The target is the putative alternative sigma factor RpoH from Clostridia, possibly a single domain of it: MNINIKKRVERDLKEYPFLLIAVDAGGLGYPTRYDIVKDVKHPSDVKESFVENCAINEEENKMKVDKITRALELIDPIAKDIIEECYFRCIYNQEQIRKKLLMSDTKYYRIKNDAIRKIAISLGYL

The starting design is a 69-residue minibinder: NDEADELIAYILEEAYKILKKIARAIKRSKSPTRRKVLYRLARNVVNNAVRLIRQVRRRKREEEEAAAQ

Co-folded model of the target and the binder:
């Protein structure tokens, strides 16, 4: 799988929880970032932690969310767990997630990459 | 008028706005898959707000210590 396609899928997966707010709540705007700035040195660092986007591309966002949701429902539960830990929770690094799921490196990355490929197909990138 | 207190109020208000939108999305969603993701996002919002508040308080203490020298 092309590395640019993989990076695009990874970005879409990281954005997916926030797009759910826009699509399922039906409201105006949604956060595109809510990551904690590691070190608050100026008051503006706090305000930059709450960047909000307008839902200008409502139909595109709805289609993307629906395609990712369908792919998550169709992949194996262990693959779904890996995707959720890597992209939705973002608490643990890869080694910590692998150990939590009791997997070898080879099995972990095979399942993860296969799941990303299936999501890429659902999104029409492949 | 304390800058730290104003930033903390801002963090709490912004987090509250996001949590209200998440709650509405959960209520309207017919997908257990989407609701699970939204619940986890809500927990992340709370945790991140707490961490931001702690950083604001740490910065204030460091400024007070510097001013006392």
């Amino acid at each position: 799988m092309n590395i640019n396609i993989k990076k695009r899928v990874e970005r879409d997966l990281k954005e997916y929880p926030f797009l759910l707010i826009a699509v399922d709540a039906g409201g105006l705007g949604y956060p595109t970032r809510y990551d904690i700035v590691k070190d608050v040195k100026h008051p503006s660092d706090v305000k930059e932690s709450f960047v909000e986007n307008c839902a200008i591309n409502e139909e595109e966002n709805k289609m993307k969310v629906d395609k990712i949701t369908r792919a998550l429902e169709l992949i194996d539960p262990i693959a779904k767990d890996i995707i959720e830990e890597c992209y939705f929770r973002c608490i643990y690094n890869q080694e910590q997630i692998r150990k939590k799921l009791l997997m070898s490196d080879t099995k972990y990355y095979r399942i993860k990459n296969d799941a990303i490929r299936k999501i890429a197909i659902s999104l029409g990138y492949l | 008028n304390d800058e730290a207190d104003e930033l903390i109020a801002y963090i709490l208000e912004e987090a509250y706005k996001i949590l209200k939108k998440i709650a509405r999305a959960i209520k309207r969603s017919k997908s257990p898959t989407r609701r699970k993701v939204l619940y986890r996002l809500a927990r992340n919002v709370v945790n991140n707000a707490v961490r931001l508040i702690r950083q604001v308080r740490r910065r204030k203490r460091e400024e007070e210590e510097a001013a006392a020298q």

The site combines a hydrophobic patch (target Y16, P17, F18, L20, I21 and F88) with nearby charges (target D24, D66, E84 and R89). The binder has two helices, and the start of helix 2 lies across this patch, with the end of helix 1 alongside. Their far ends reach a stretch of the target running roughly from Y34 to F50. All structures and outcomes here are computed predictions, and none comes from an experiment.

Each mutant is compared with the reference, the best design up to that point.

## Mutant 1

What does Y10Q+L41I+R43L do to the starting design?

It is predicted to weaken binding greatly. On helix 2, binder L41 rests against target P17, F18 and I21, and isoleucine, which branches closer to the backbone, loses F18. On helix 1, binder Q10 meets target P43 and V46, whereas the tyrosine lay against K47 and F50. R43L removes a positive charge near target R89. Lost hydrophobic packing may outweigh any relief of repulsion, though the three effects cannot be separated.

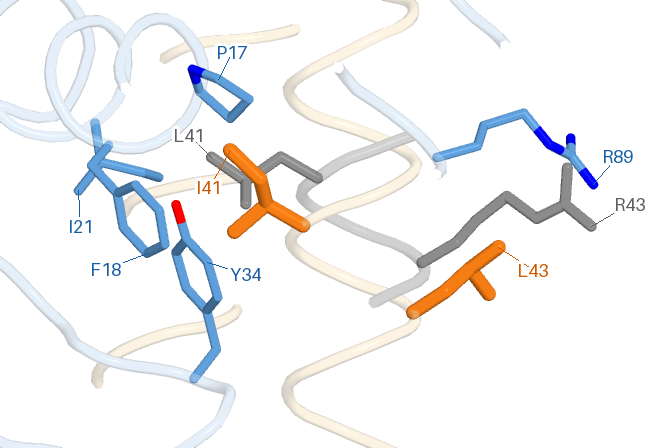
L41I and R43L with target P17, F18, I21 and R89; old side chains are gray, new ones orange and target residues blue. Each close-up shows one of several predicted models, with close polar atoms joined by dashes; a bond that most other predictions lack is treated as absent in the text.

## Mutant 2

How does R40Y, on helix 2, compare with the starting design?

It ranks better and becomes the reference. Binder R40 places a positive charge beside target R89. Tyrosine keeps the contact with R89 and adds one with target F88. The likely benefit is that a neutral aromatic ring ends the repulsion while covering more hydrophobic surface. The gain comes despite losses elsewhere, including the hydrogen bond from binder T33 to target K80.

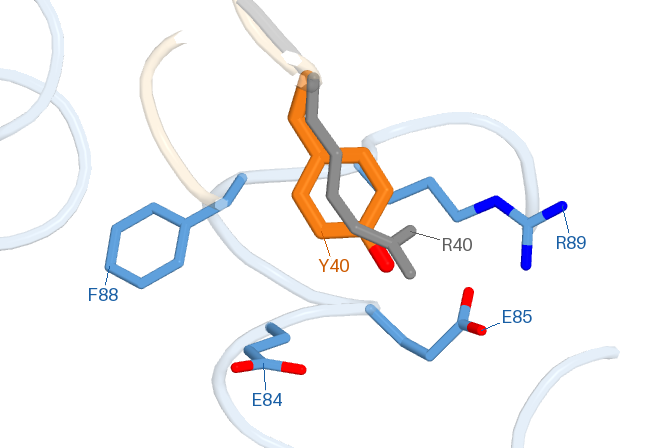
R40Y beside target E84, E85, F88 and R89.

## Mutant 3

With Y40 in place, what follows from R59Q, late in helix 2?

The ranking hardly moves, and the reference stays. Binder R59 forms a salt bridge with target D39, touches target K41 and hydrogen-bonds to the backbone of target V40. Glutamine retains only the hydrogen bond. Either the salt bridge is worth little, or new contacts with target I36 and S49 make up for it.

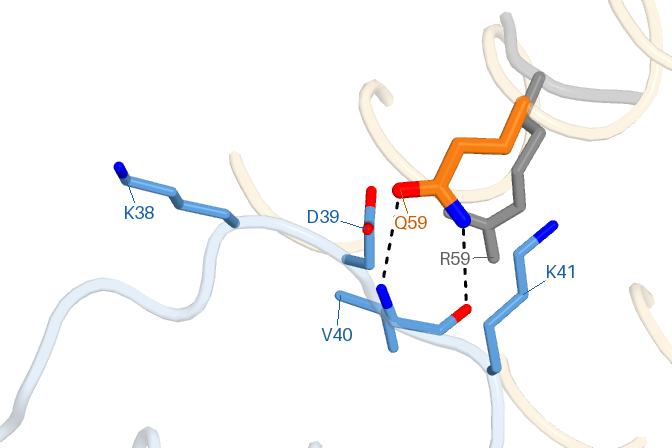
R59Q with target K38, D39, V40 and K41.

## Mutant 4

What is the effect of L7F+I11Y+E14R, all on helix 1?

The modelled interaction is about as strong as before. Binder F7 keeps target P43 but loses H42, while binder Y11 leaves target V46 and F50 and only grazes D35 and I36. Position 14 still touches target F50 with its charge reversed. Such tolerance suggests that this part of the binder is loosely constrained.

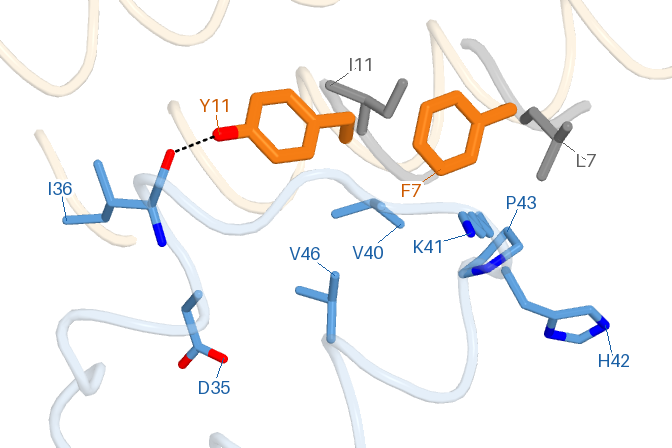
L7F and I11Y among target D35, I36, H42, P43 and V46.

## Mutant 5

How does the design respond to A25M, near the end of helix 1?

The change is computed to be strongly unfavorable. Binder A25 sits against target D24 and A25. Methionine touches target I21 and D24 instead, and the neighboring binder residues R24 and R28 also lose their hold on target A25, including the hydrogen bond from R24. The longer side chain probably pries apart surfaces that a methyl group allows to lie close together.

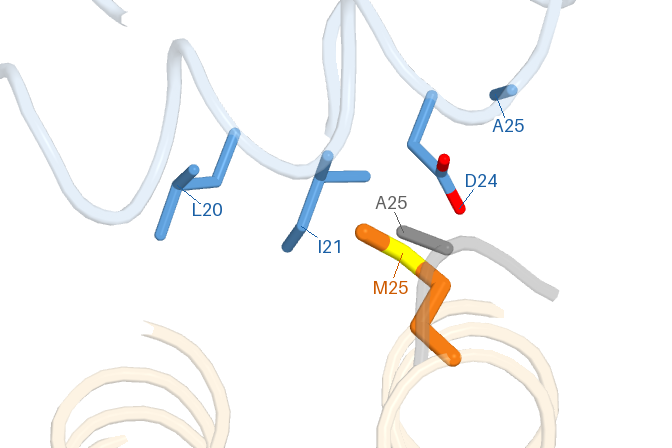
A25M facing target L20, I21, D24 and A25.

## Mutant 6

Where does Y10W+Y40V+L41V rank?

It ranks far worse than the reference. Binder V41 reaches only target P17, giving up F18 and I21. Binder V40 still meets target F88 and R89, though without a ring, and binder W10 trades target P43 for K47, F50 and V51. An underfilled hydrophobic patch is a plausible cause, but no single change is isolated here.

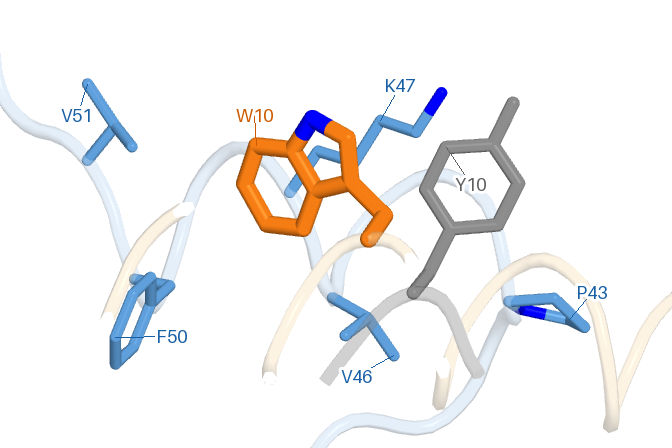
Y10W with target P43, V46, K47, F50 and V51.

## Mutant 7

What happens when helix 2 carries R34I+Y40R+L41V?

The modelled interaction gets much weaker, and the binder can no longer be placed reliably on the target. Only the old contacts can guide an explanation. Binder R34 forms salt bridges with target D24 and D66, hydrogen-bonds to target T69 and leans on target L20. An isoleucine side chain cannot supply those polar links. The other changes restore the positive charge at position 40 and shorten residue 41, so all three may contribute.

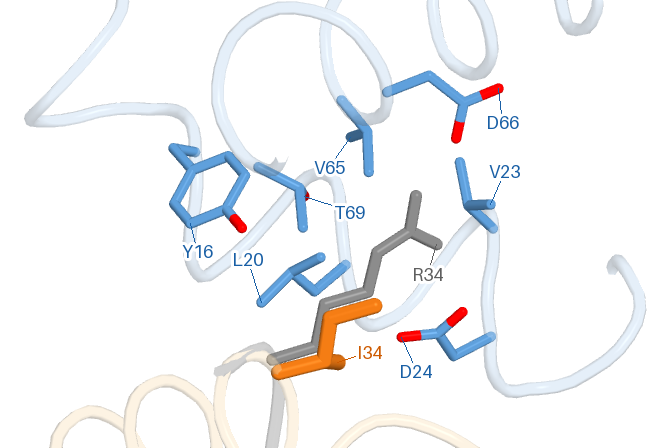
R34I with target L20, D24, D66 and T69, the mutant laid onto the earlier design's pose.

## Mutant 8

Does I11M, on helix 1, alter predicted binding?

It is computed to be roughly neutral. Binder I11 touches target V46 and F50, while the more flexible methionine touches only V46. As in mutant 4, the contact between this position and target F50 appears dispensable.

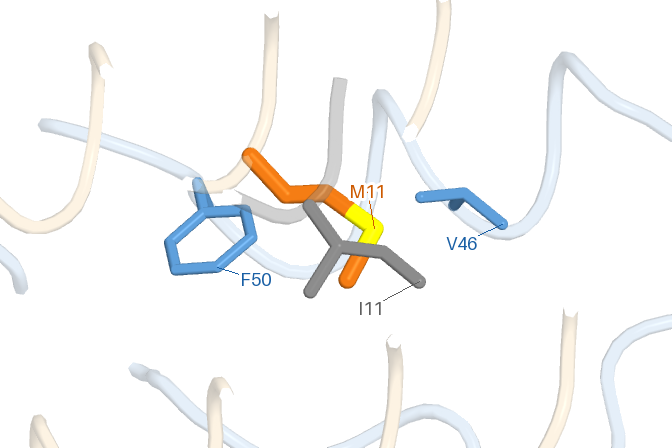
I11M next to target V46 and F50.

## Mutant 9

What about I18R, two turns farther along the same helix?

This change is predicted to weaken binding. Binder I18 lies against target F50, whereas arginine turns to target L28. Binder K21 then loses target I21, and binder R24 loses its packing and hydrogen bond with target A25. Helix 2 gains some contacts, but the long, charged side chain seems to unsettle the end of helix 1, the region also disturbed by A25M.

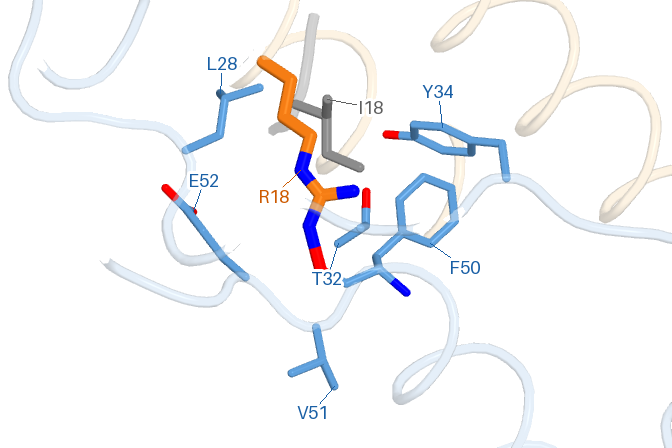
I18R with target L28, Y34, F50 and E52.

## Mutant 10

How does L7Y, early in helix 1, fare?

It ranks about level with the reference. Binder L7 contacts target H42 and P43, and tyrosine keeps only P43, just as phenylalanine does in mutant 4. An aromatic ring apparently offers no advantage here.

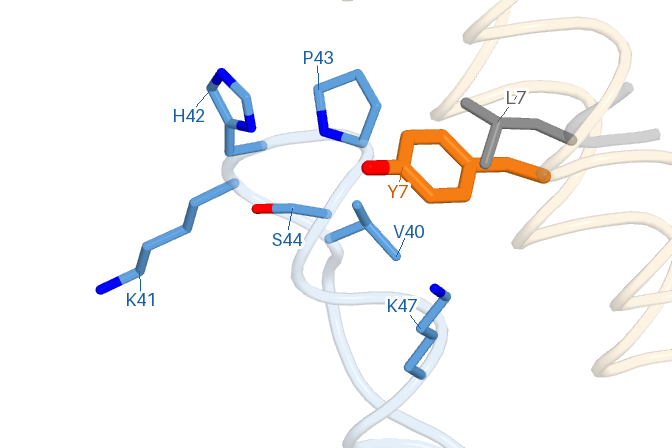
L7Y near target K41, H42, P43 and S44.

## Mutant 11

What is the net result of L7V+K21R+Q55N?

Predicted binding is essentially unchanged. Binder V7 preserves the contacts with target H42 and P43. Binder R21 stays on target I21 and adds a salt bridge to target E52, while the shorter amide at binder position 55 loses a hydrogen bond to the backbone of target K38. The gain and loss may cancel, or both may be minor.

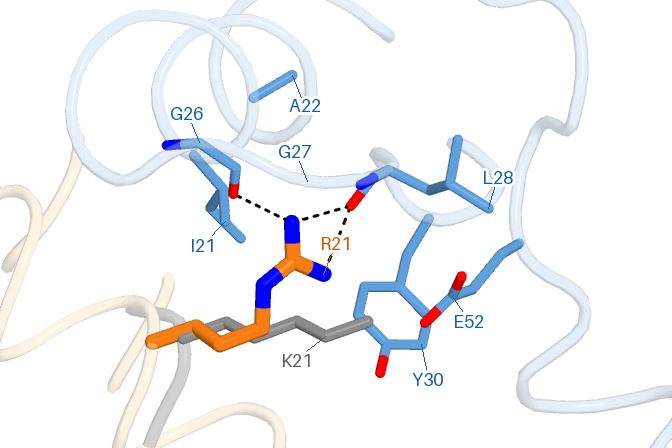
K21R with target I21, L28 and E52.

## Mutant 12

What does L41D do on its own?

It is predicted to weaken binding severely, and no dependable bound arrangement emerges. In the reference, binder L41 covers target P17, F18 and I21. Aspartate is shorter and charged, and would have to shed water against side chains that offer it no polar partner. That probably explains the loss, which this time belongs to position 41 alone.

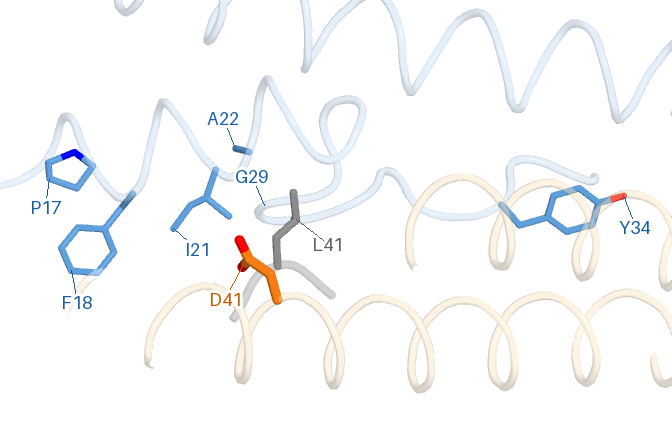
L41D with target P17, F18 and I21.

## Mutant 13

How does N48L, in the middle of helix 2, affect the ranking?

It makes no appreciable difference. Binder N48 touches target Y34, and leucine keeps that contact while also reaching target F50. A nonpolar side chain suits these aromatic neighbors in principle, yet the extra packing brings no computed gain.

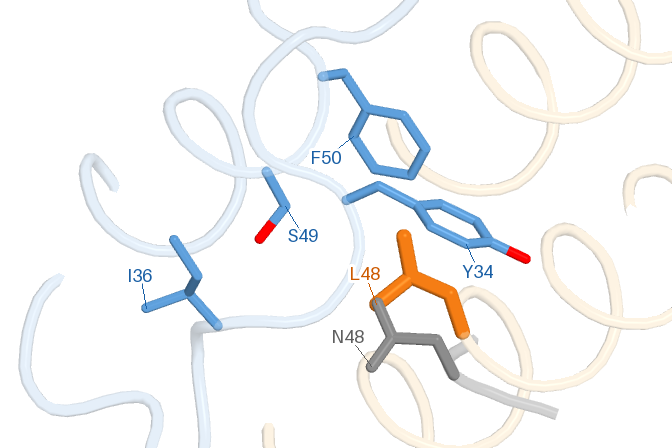
N48L among target Y34, I36, S49 and F50.

## Mutant 14

What comes of redistributing charge with E14Q+K21Q+N48K?

The combination is computed to be about neutral. Binder Q14 stays against target F50, and binder Q21 keeps target I21 while adding P31. Binder K48 leaves target Y34 and merely brushes V37. None of the replaced residues forms a salt bridge with the target in the reference, which may be why charge matters little here.

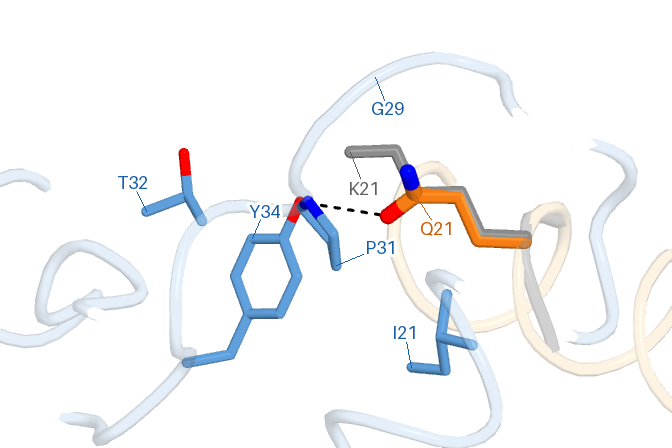
K21Q with target I21, G29 and P31.

## Mutant 15

How does L41Y compare with the reference?

The modelled interaction gets weaker. Like leucine, binder Y41 contacts target P17, F18 and I21, and it adds a hydrogen bond to the backbone of target T32. The contacts therefore do not explain the decline. Taken with the isoleucine, valine and aspartate mutants, the result suggests that this spot favors leucine's particular size and shape as well as its nonpolar character.

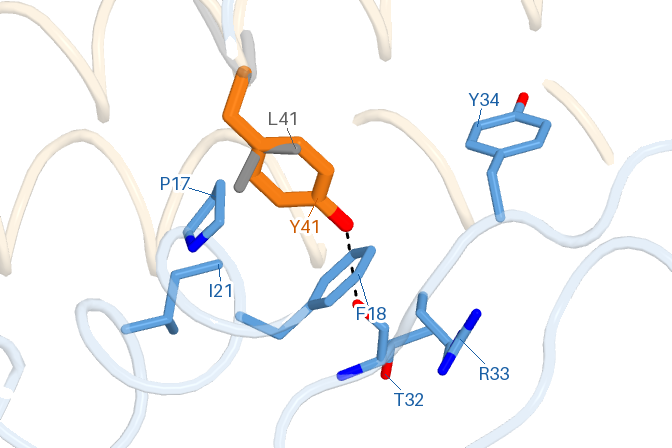
L41Y with target P17, F18, I21 and T32.

## Mutant 16

What is the outcome of A9R+K17R+V45T?

It is computed to be favorable and becomes the reference, with Y40 carried along. Binder positions 9 and 17, on helix 1, have no persistent contact with the target before or after. On helix 2, binder V45 skims target Y34 and F50, and threonine makes no lasting contact. The contacts give no reason for the gain. Effects on overall charge or on the helices themselves are possible, but no one change can be credited.

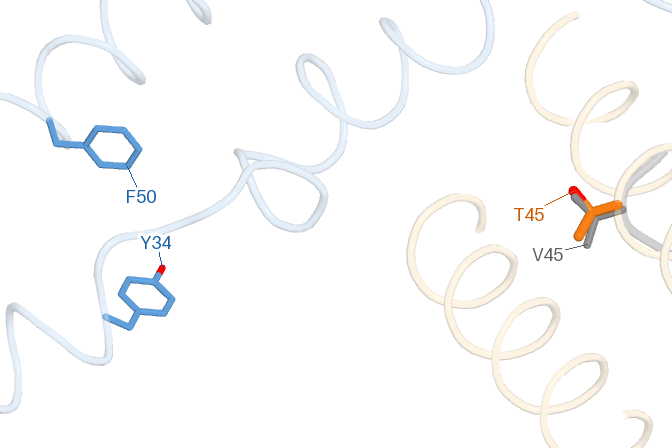
V45T near target Y34 and F50.

## Mutant 17

Against this new reference, how does S29T+R34I+K36R rank?

It ranks far worse, and its position on the target becomes uncertain. In the reference, binder S29 in the connecting loop touches target D24, binder K36 pairs with target E84, and binder R34 bridges target D24 and D66. S29T and K36R are chemically conservative, so suspicion falls on R34I, which mutant 7 shares, although that change is never tested alone.

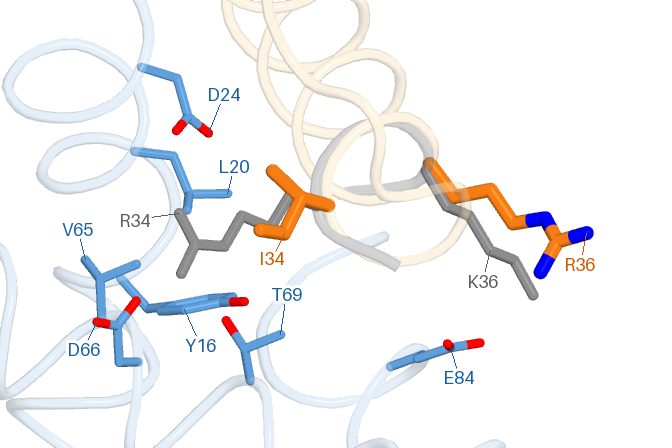
R34I and K36R with target D24, D66, T69 and E84, the mutant laid onto the earlier design's pose.

## Mutant 18

What does K27R, late in helix 1, do?

It leaves the modelled interaction much as it is. Neither lysine nor arginine engages the target steadily from this position, and the positive charge is preserved. A new contact between binder L52 and target S49 brings no evident benefit, and the change is not kept.

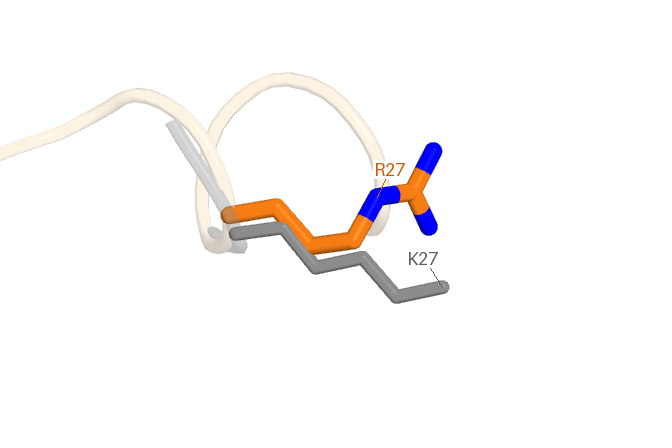
K27R, with the old binder laid onto the new pose and no target residue close enough to draw.

## Mutant 19

How does the design fare with S29Y+R34L+L41V?

The set is predicted to weaken binding sharply, leaving no trustworthy model of the complex. Leucine at binder position 34 might suit target L20 and V65, which the arginine also touches, but it cannot replace the salt bridges to target D24 and D66. S29Y adds bulk where serine meets target D24, and L41V shortens the side chain on the hydrophobic patch. Any of these could contribute.

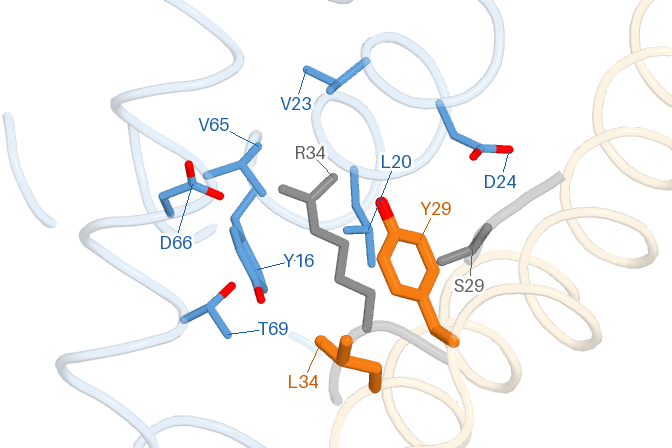
R34L and S29Y with target L20, D24, V65 and D66, the mutant laid onto the earlier design's pose.

## The resulting design

The best design is mutant 16, which differs from the start by A9R+K17R+R40Y+V45T. It ranks far better than the starting design, and its interface is predicted with confidence.

Its sequence is: NDEADELIRYILEEAYRILKKIARAIKRSKSPTRRKVLYYLARNTVNNAVRLIRQVRRRKREEEEAAAQ

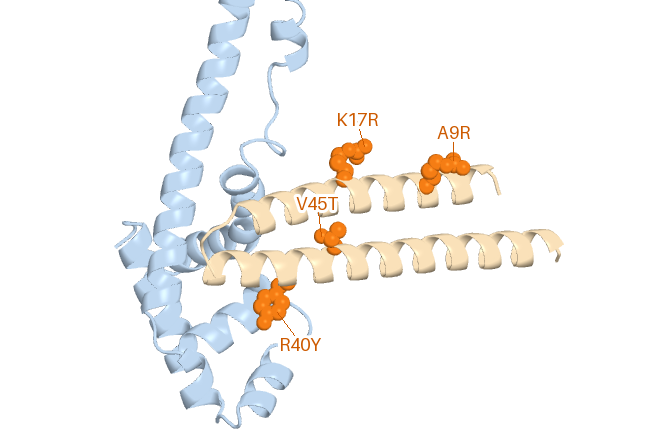
The whole final complex, with the target pale blue, the binder pale orange and the side chains that differ from the start as orange spheres.

## What this target wants

The predictions favor an interface carried by the end of helix 1, the loop and the first turns of helix 2. At its hydrophobic center, binder V37, L38 and L41 cover target Y16, P17, F18, L20, I21 and F88. Leucine is preferred at position 41, where both aspartate and tyrosine rank worse as single changes. At binder position 40, beside target F88 and R89, a neutral aromatic ring is favored over arginine.

Around that center, the models pair positive side chains with the target's acids: binder R34 with target D24 and D66, and binder K36 with target E84. Every mutant lacking R34 ranks far worse, though each carries other changes too. On helix 1, the predictions favor small alanine over methionine at position 25, and nonpolar isoleucine over arginine at position 18. Binder R9, R17 and T45 are favored as a set, for reasons the contacts do not reveal.

Binder positions 7, 11, 14, 21, 27, 48, 55 and 59 accept the replacements tried with little computed effect. The changes to avoid, according to the predictions, are added bulk at 25, a positive charge at 18 or 40, a nonpolar replacement for R34, and a shorter, charged or bulkier substitute for L41.